Designing a minibinder against a META domain-containing protein

A tryptophan in a surface loop, just after a tyrosine and a proline, is the landmark of this site on a META domain-containing protein from Rhodobacterales. The starting binder is a 66-residue, three-helix design that gathers several side chains around it. The structures and outcomes here all come from modelling, so they are plausible predictions that no experiment has checked.

Target sequence: MLRMTLALAILSLPHCGKDETLASYGASGATWQLHSINDQPLGAPVTLQIDGDGKLSGIAPCNSYTATVSVPYPWFEIKDLTATRASCALLEAEGTYFAALLAMTQSEVSGSTLILRTDAGSEMVFKAVE

Starting binder: SKYEMNRRRFERKFRKLTLRERIRAKIKAIEYLEEKLKEASPEDAENIINKIEALTDLLIEDLKEA

Co-folded model of the target and the binder:
Amino acid sequence: MLRMTLALAILSLPHCGKDETLASYGASGATWQLHSINDQPLGAPVTLQIDGDGKLSGIAPCNSYTATVSVPYPWFEIKDLTATRASCALLEAEGTYFAALLAMTQSEVSGSTLILRTDAGSEMVFKAVE
Amino acid sequence: SKYEMNRRRFERKFRKLTLRERIRAKIKAIEYLEEKLKEASPEDAENIINKIEALTDLLIEDLKEA
């Protein structure tokens, strides 16, 4: 009873502070390799890493890239996506990857698998390489 | 139902966490949704409310264990 009352009071108060991202719940410390987008391989290698501060980085098909994640687990939202400006034969695949990543709103980390999803059911699956 | 789908999906996302981690993470997850609800369209608002209901029920279950 007392714990239920305290929990309700906490939920009714505004909270200030940095939220714990998916990096705090298993995503940090590994390099994630893209396995599929909507059950289809991209046809090009892609990596993703997230550090404890929510800084996201990786290697896309043509470029390296960075972004930030500041929303709490199990949500997902990147901001400030920045990439180098190399041009290569795989720019279409890279555009597909970035467009998918920018659309994701939910995350799930389970062991060596990272899944990002939209509410509509689109998904990206990554596997840890470490 | 959407509630049952959300409940199962959330349980999976928090399954490997300790009790204290689950409580903290669910509180933060609900706070985020409450902020999103302030600017939501009517359709998005219904989806957000369903998620809040599922997360709240799971949080209450964790609090009963604490």

Each step makes one substitution in the reference, meaning the best design so far, and is compared with it.

Leu63→Val leaves predicted binding essentially unchanged, and the reference stays. Neither side chain at this position in the binder's third helix keeps a steady contact with the target, so the shorter one apparently gives up nothing.

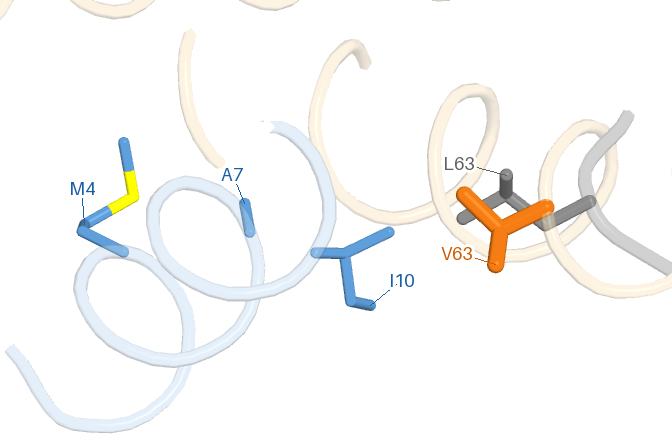
Leu63→Val near target Met4, Ala7 and Ile10, with the old side chain in gray, the new one in orange and target residues in blue. The close-ups each come from a single predicted structure, whose polar contacts are dashed; the text counts only contacts that most of the models share.

With Ala29→Gly, the design is predicted to bind much more weakly. In the second helix, Ala29 rests against target Trp75 and hydrogen bonds to it through its own backbone. The glycine variant has no reliable bound structure. Glycine removes the methyl group and tends to loosen a helix, and either could unsettle the fit around the tryptophan.

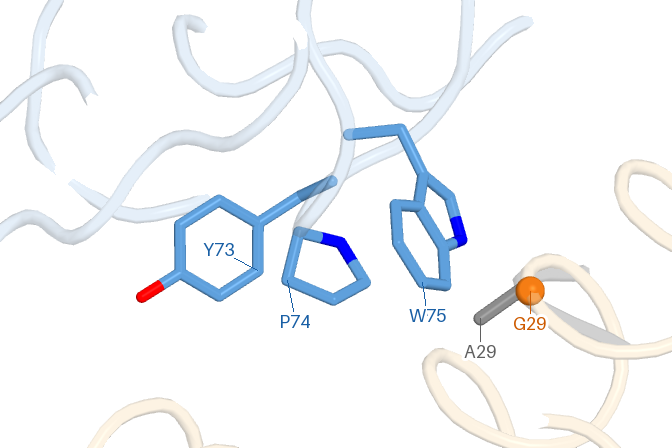
Ala29→Gly beside target Tyr73, Pro74 and Trp75.

Glu21→Pro is also predicted to bind far more weakly. Glu21, early in the second helix, only grazes target Tyr25, yet the proline variant cannot be placed with confidence. So slight a contact hardly explains this. Proline's restricted backbone may instead distort this end of the helix.

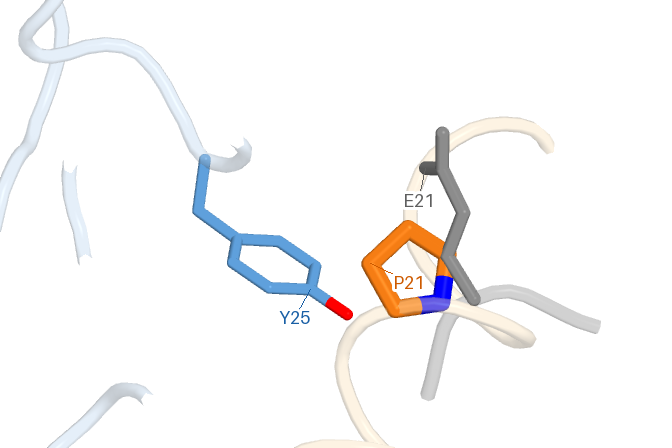
Glu21→Pro near target Tyr25, with the variant overlaid on the earlier design's pose.

Glu31→Tyr is predicted to bind more tightly and becomes the reference. The glutamate, in the second helix, hydrogen bonds to target His15, whereas the tyrosine lies against both His15 and Ile10. A broad ring probably suits this partly nonpolar surface better than a carboxylate. The binder also gains a hydrogen bond from Glu34 to the backbone of target Leu11, and its Thr56 now meets target Leu6.

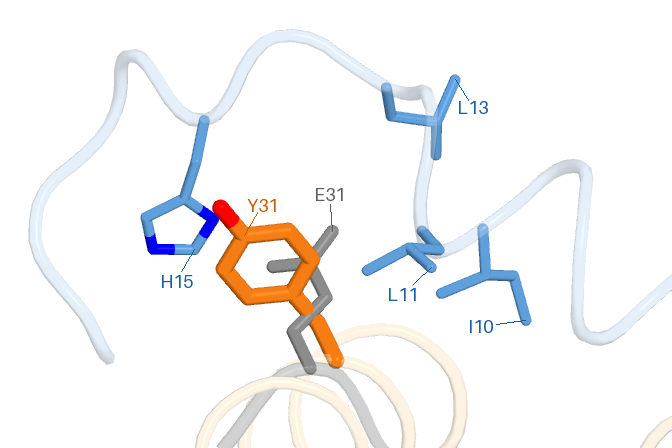
Glu31→Tyr among target Ile10, Leu11, Leu13 and His15.

Thr18→Ser makes no appreciable difference to predicted binding and is not kept. Both residues, in the loop between the binder's first two helices, lack a lasting target contact. Binder Arg24 stops packing against target Glu20, at no evident cost.

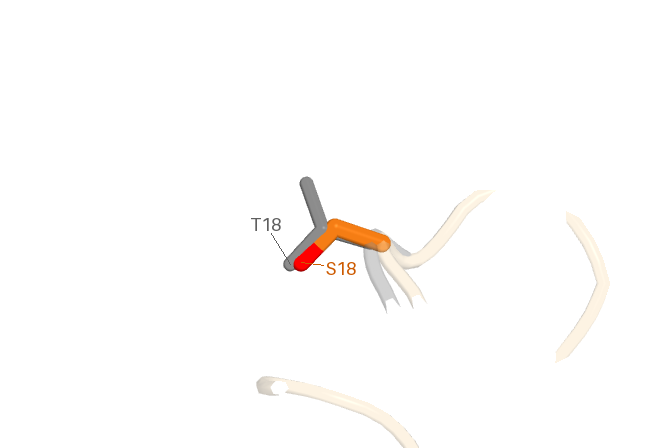
Thr18→Ser, with no target residue near enough to be shown.

After Glu34→Lys, the binder is predicted to bind more weakly. Lysine still leans on target Leu11 from the second helix, but lacks the glutamate's hydrogen bond to that residue's backbone. Binder Tyr31 also loses target Ile10, and binder Leu59 loses target Leu6. Swapping a hydrogen bond acceptor for a donor may shift the fit along this target helix.

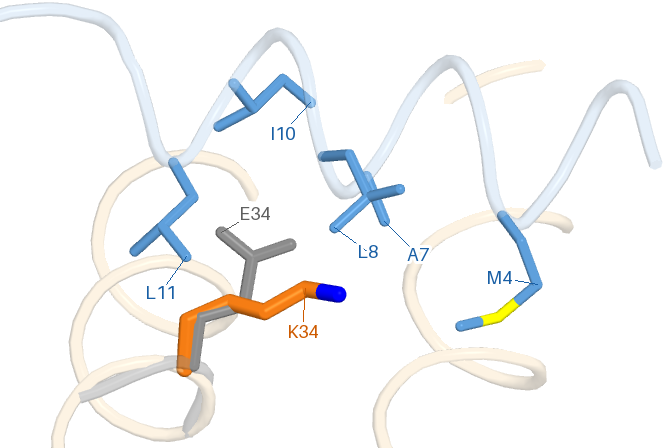
Glu34→Lys facing target Met4, Ala7, Leu8, Ile10 and Leu11.

Arg24→Tyr is likewise predicted to bind more weakly. This second-helix arginine both lies against target Glu20 and forms a salt bridge with it. Tyrosine preserves the packing but has no charge to offer, which is the likely cost. The hydrogen bond from binder Glu34 to target Leu11 disappears too.

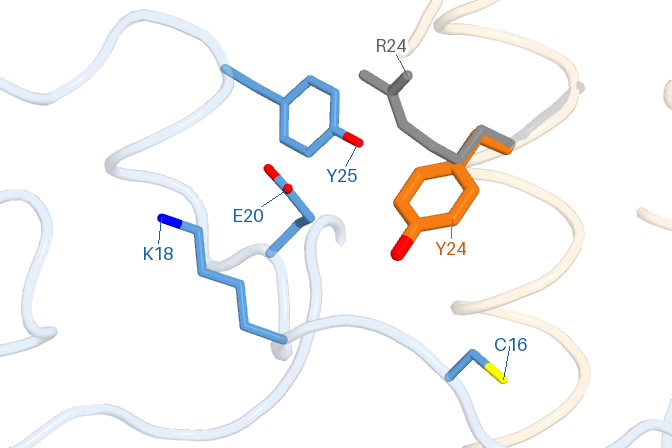
Arg24→Tyr near target Cys16, Lys18, Glu20 and Tyr25.

For Leu17→Arg, predicted binding is much weaker. Leu17 sits in the loop after the first helix and presses against target Tyr25, while the arginine variant finds no convincing placement. A long, charged side chain is presumably a poor substitute in a hydrophobic contact, and it could disturb the binder's own loop as well.

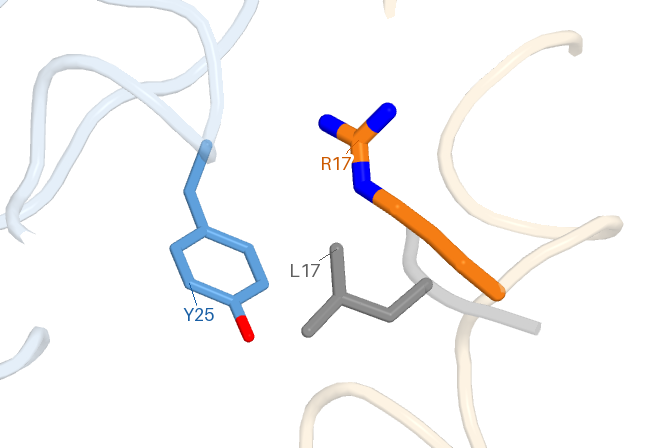
Leu17→Arg beside target Tyr25, with the variant superimposed on the earlier design's pose.

Arg24→Ala is predicted to bind far more weakly. Alanine loses both the salt bridge and the packing with target Glu20. Binder Lys13, Tyr31 and Glu34 also give up interactions, although Asp57 picks up target Arg3. Since tyrosine keeps the packing and suffers less, both the charge and the reach of arginine seem to count.

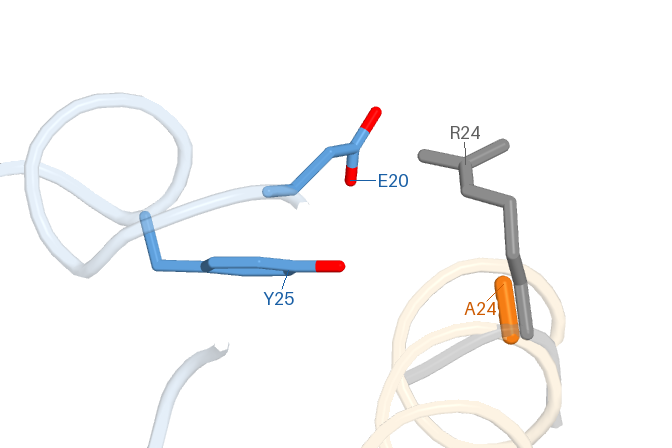
Arg24→Ala near target Glu20 and Tyr25.

Leu59→Trp brings a large drop in predicted binding. The leucine, on the third helix, fits against target Leu6, and with tryptophan no dependable complex emerges. The bulky indole may be too big for the space between the helices, however hydrophobic it is.

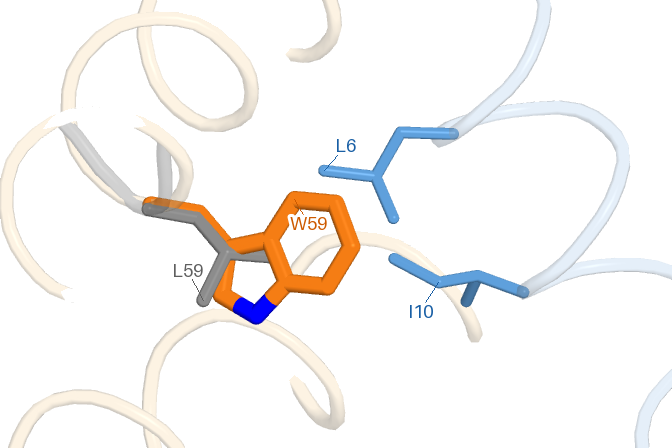
Leu59→Trp near target Leu6 and Ile10, with the variant laid over the earlier design's pose.

Ile27→Val is predicted to bind about as well as the reference, which stands. Isoleucine reaches from the second helix to target Ile10, and the shorter valine only brushes it. A salt bridge between binder Lys36 and target Glu77 also goes. Neither change seems to matter much.

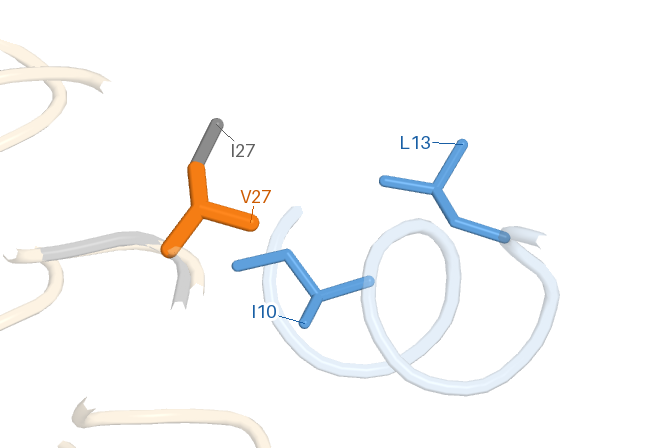
Ile27→Val next to target Ile10 and Leu13.

With Lys13→Ala, the design is predicted to bind more tightly, and it takes over as the reference, carrying Tyr31 along. In the first helix, the lysine lies against target Tyr73, Pro74 and Glu108 and hydrogen bonds to the backbone of Ser107, but it also brings a positive charge close to target Arg117. Alanine gives up Pro74 and Ser107 while keeping the other packing and its own backbone hydrogen bond to Tyr73. Binder Arg9 now settles against Arg117. Relief of repulsion or crowding plausibly outweighs the lost contacts.

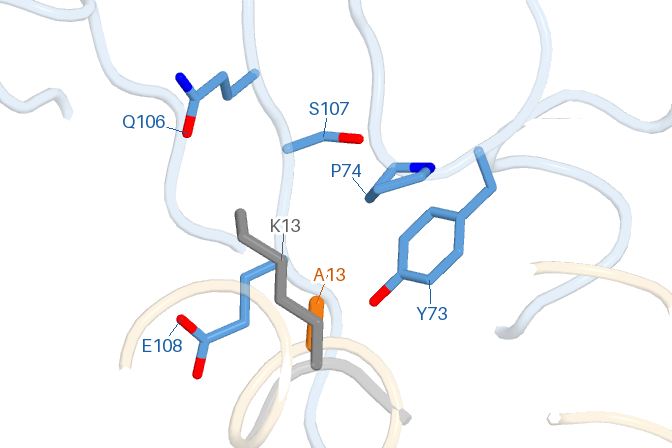
Lys13→Ala among target Tyr73, Pro74, Gln106, Ser107 and Glu108.

Phe10→Tyr has no clear effect on predicted binding and is set aside. Either ring packs from the first helix onto target Trp75, so the added hydroxyl appears to be tolerated. Binder Arg9 gains a hydrogen bond to target Gln106, while binder Lys51 stops packing on Trp75.

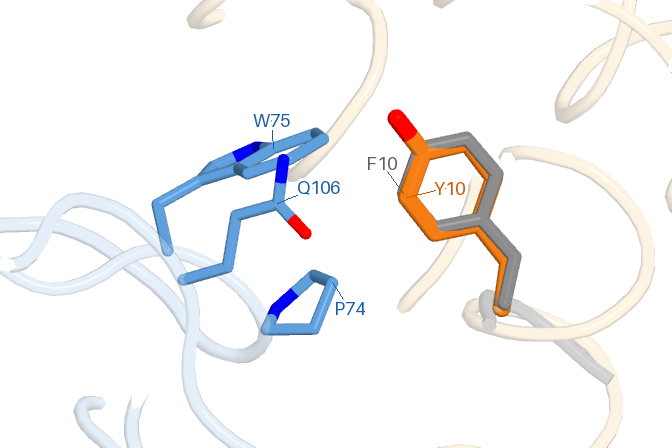
Phe10→Tyr near target Pro74, Trp75 and Gln106.

Predicted binding also holds level with Ile30→Leu, so the reference is unchanged. Leucine makes only glancing contact with target Ile10, which the second-helix isoleucine meets fully, and binder Leu59 loses target Leu6. In exchange, binder Lys28 and Tyr31 hydrogen bond to the backbones of target Lys18 and Ile10, respectively, and Tyr31 reaches Leu11. These shifts may simply cancel.

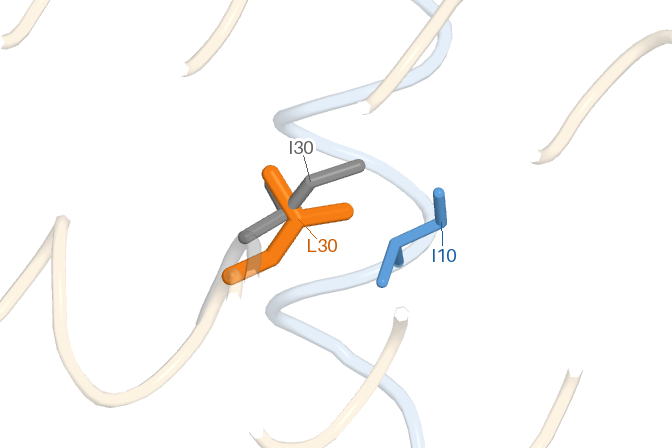
Ile30→Leu beside target Ile10.

Arg12→Glu is predicted to bind much more weakly. From the first helix, arginine packs against target Glu108 and forms a salt bridge with it, despite the nearby target Arg117. Glutamate replaces that attraction with a like charge beside Glu108, the probable cause. Farther away, binder Ile30, Glu34 and Glu53 lose their hold on the target's N-terminal helix.

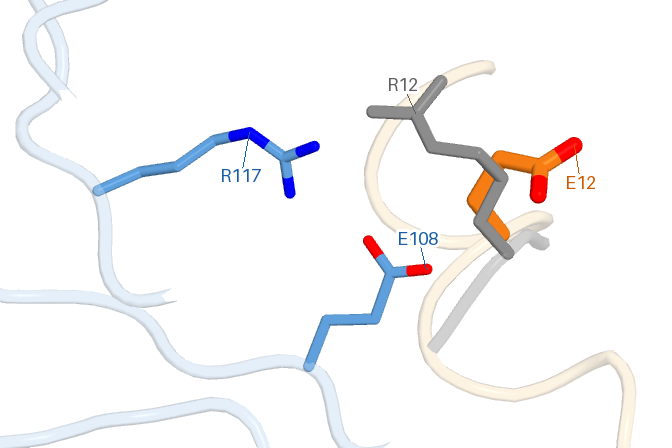
Arg12→Glu near target Glu108 and Arg117.

Ile60→Glu leaves predicted binding about where it was and is not adopted. Both side chains reach from the third helix to target Leu2 and Leu6, suggesting that glutamate's methylene groups suffice here. Binder Tyr31, Glu34 and Glu53 shed contacts with target His15, Leu11 and Arg3, respectively, without a clear penalty.

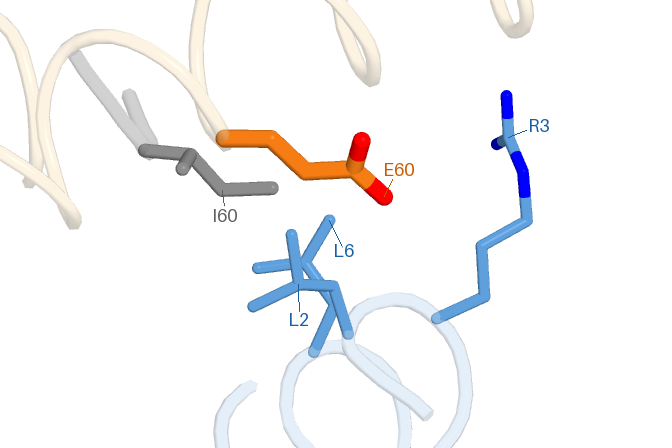
Ile60→Glu near target Leu2, Arg3 and Leu6.

The best design overall is Lys13→Ala/Glu31→Tyr, which has a confidently modelled interface and is predicted to bind much more tightly than the starting binder.

Final binder: SKYEMNRRRFERAFRKLTLRERIRAKIKAIYYLEEKLKEASPEDAENIINKIEALTDLLIEDLKEA

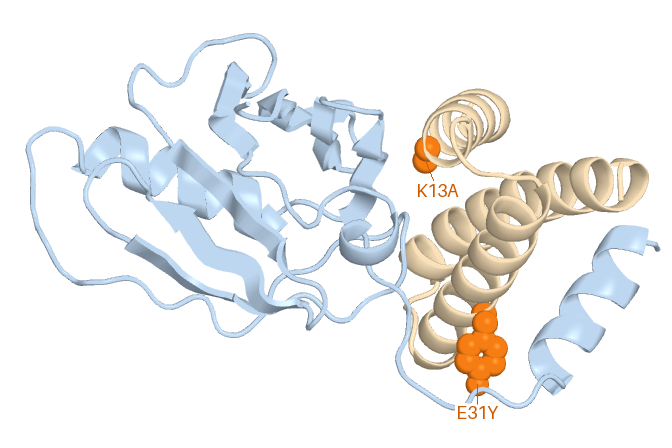
The whole final complex, with the target in pale blue, the binder in pale orange and the side chains that differ from the start as orange spheres.

The predictions favor a binder that wraps the target's Tyr73–Trp75 loop in aromatic and aliphatic side chains, here Phe10, Phe14, Tyr32, Leu33 and Leu55, with Ala29 close against the tryptophan. Tyrosine serves equally well at binder position 10, and position 13 does better with a small neutral residue than with lysine. Target Tyr25 seems to want a hydrophobic partner such as Leu17.

Along the target's N-terminal helix, the modelling favors tyrosine at binder position 31, glutamate over lysine at 34, and leucine over tryptophan at 59. It also favors arginines at binder positions 12 and 24, paired with target Glu108 and Glu20. Positions 18, 27, 30, 60 and 63 each tolerate the one substitution tried. The changes to avoid are removing or reversing those arginine charges, putting arginine at 17, adding bulk at 59, and placing proline at 21 or glycine at 29 in the second helix.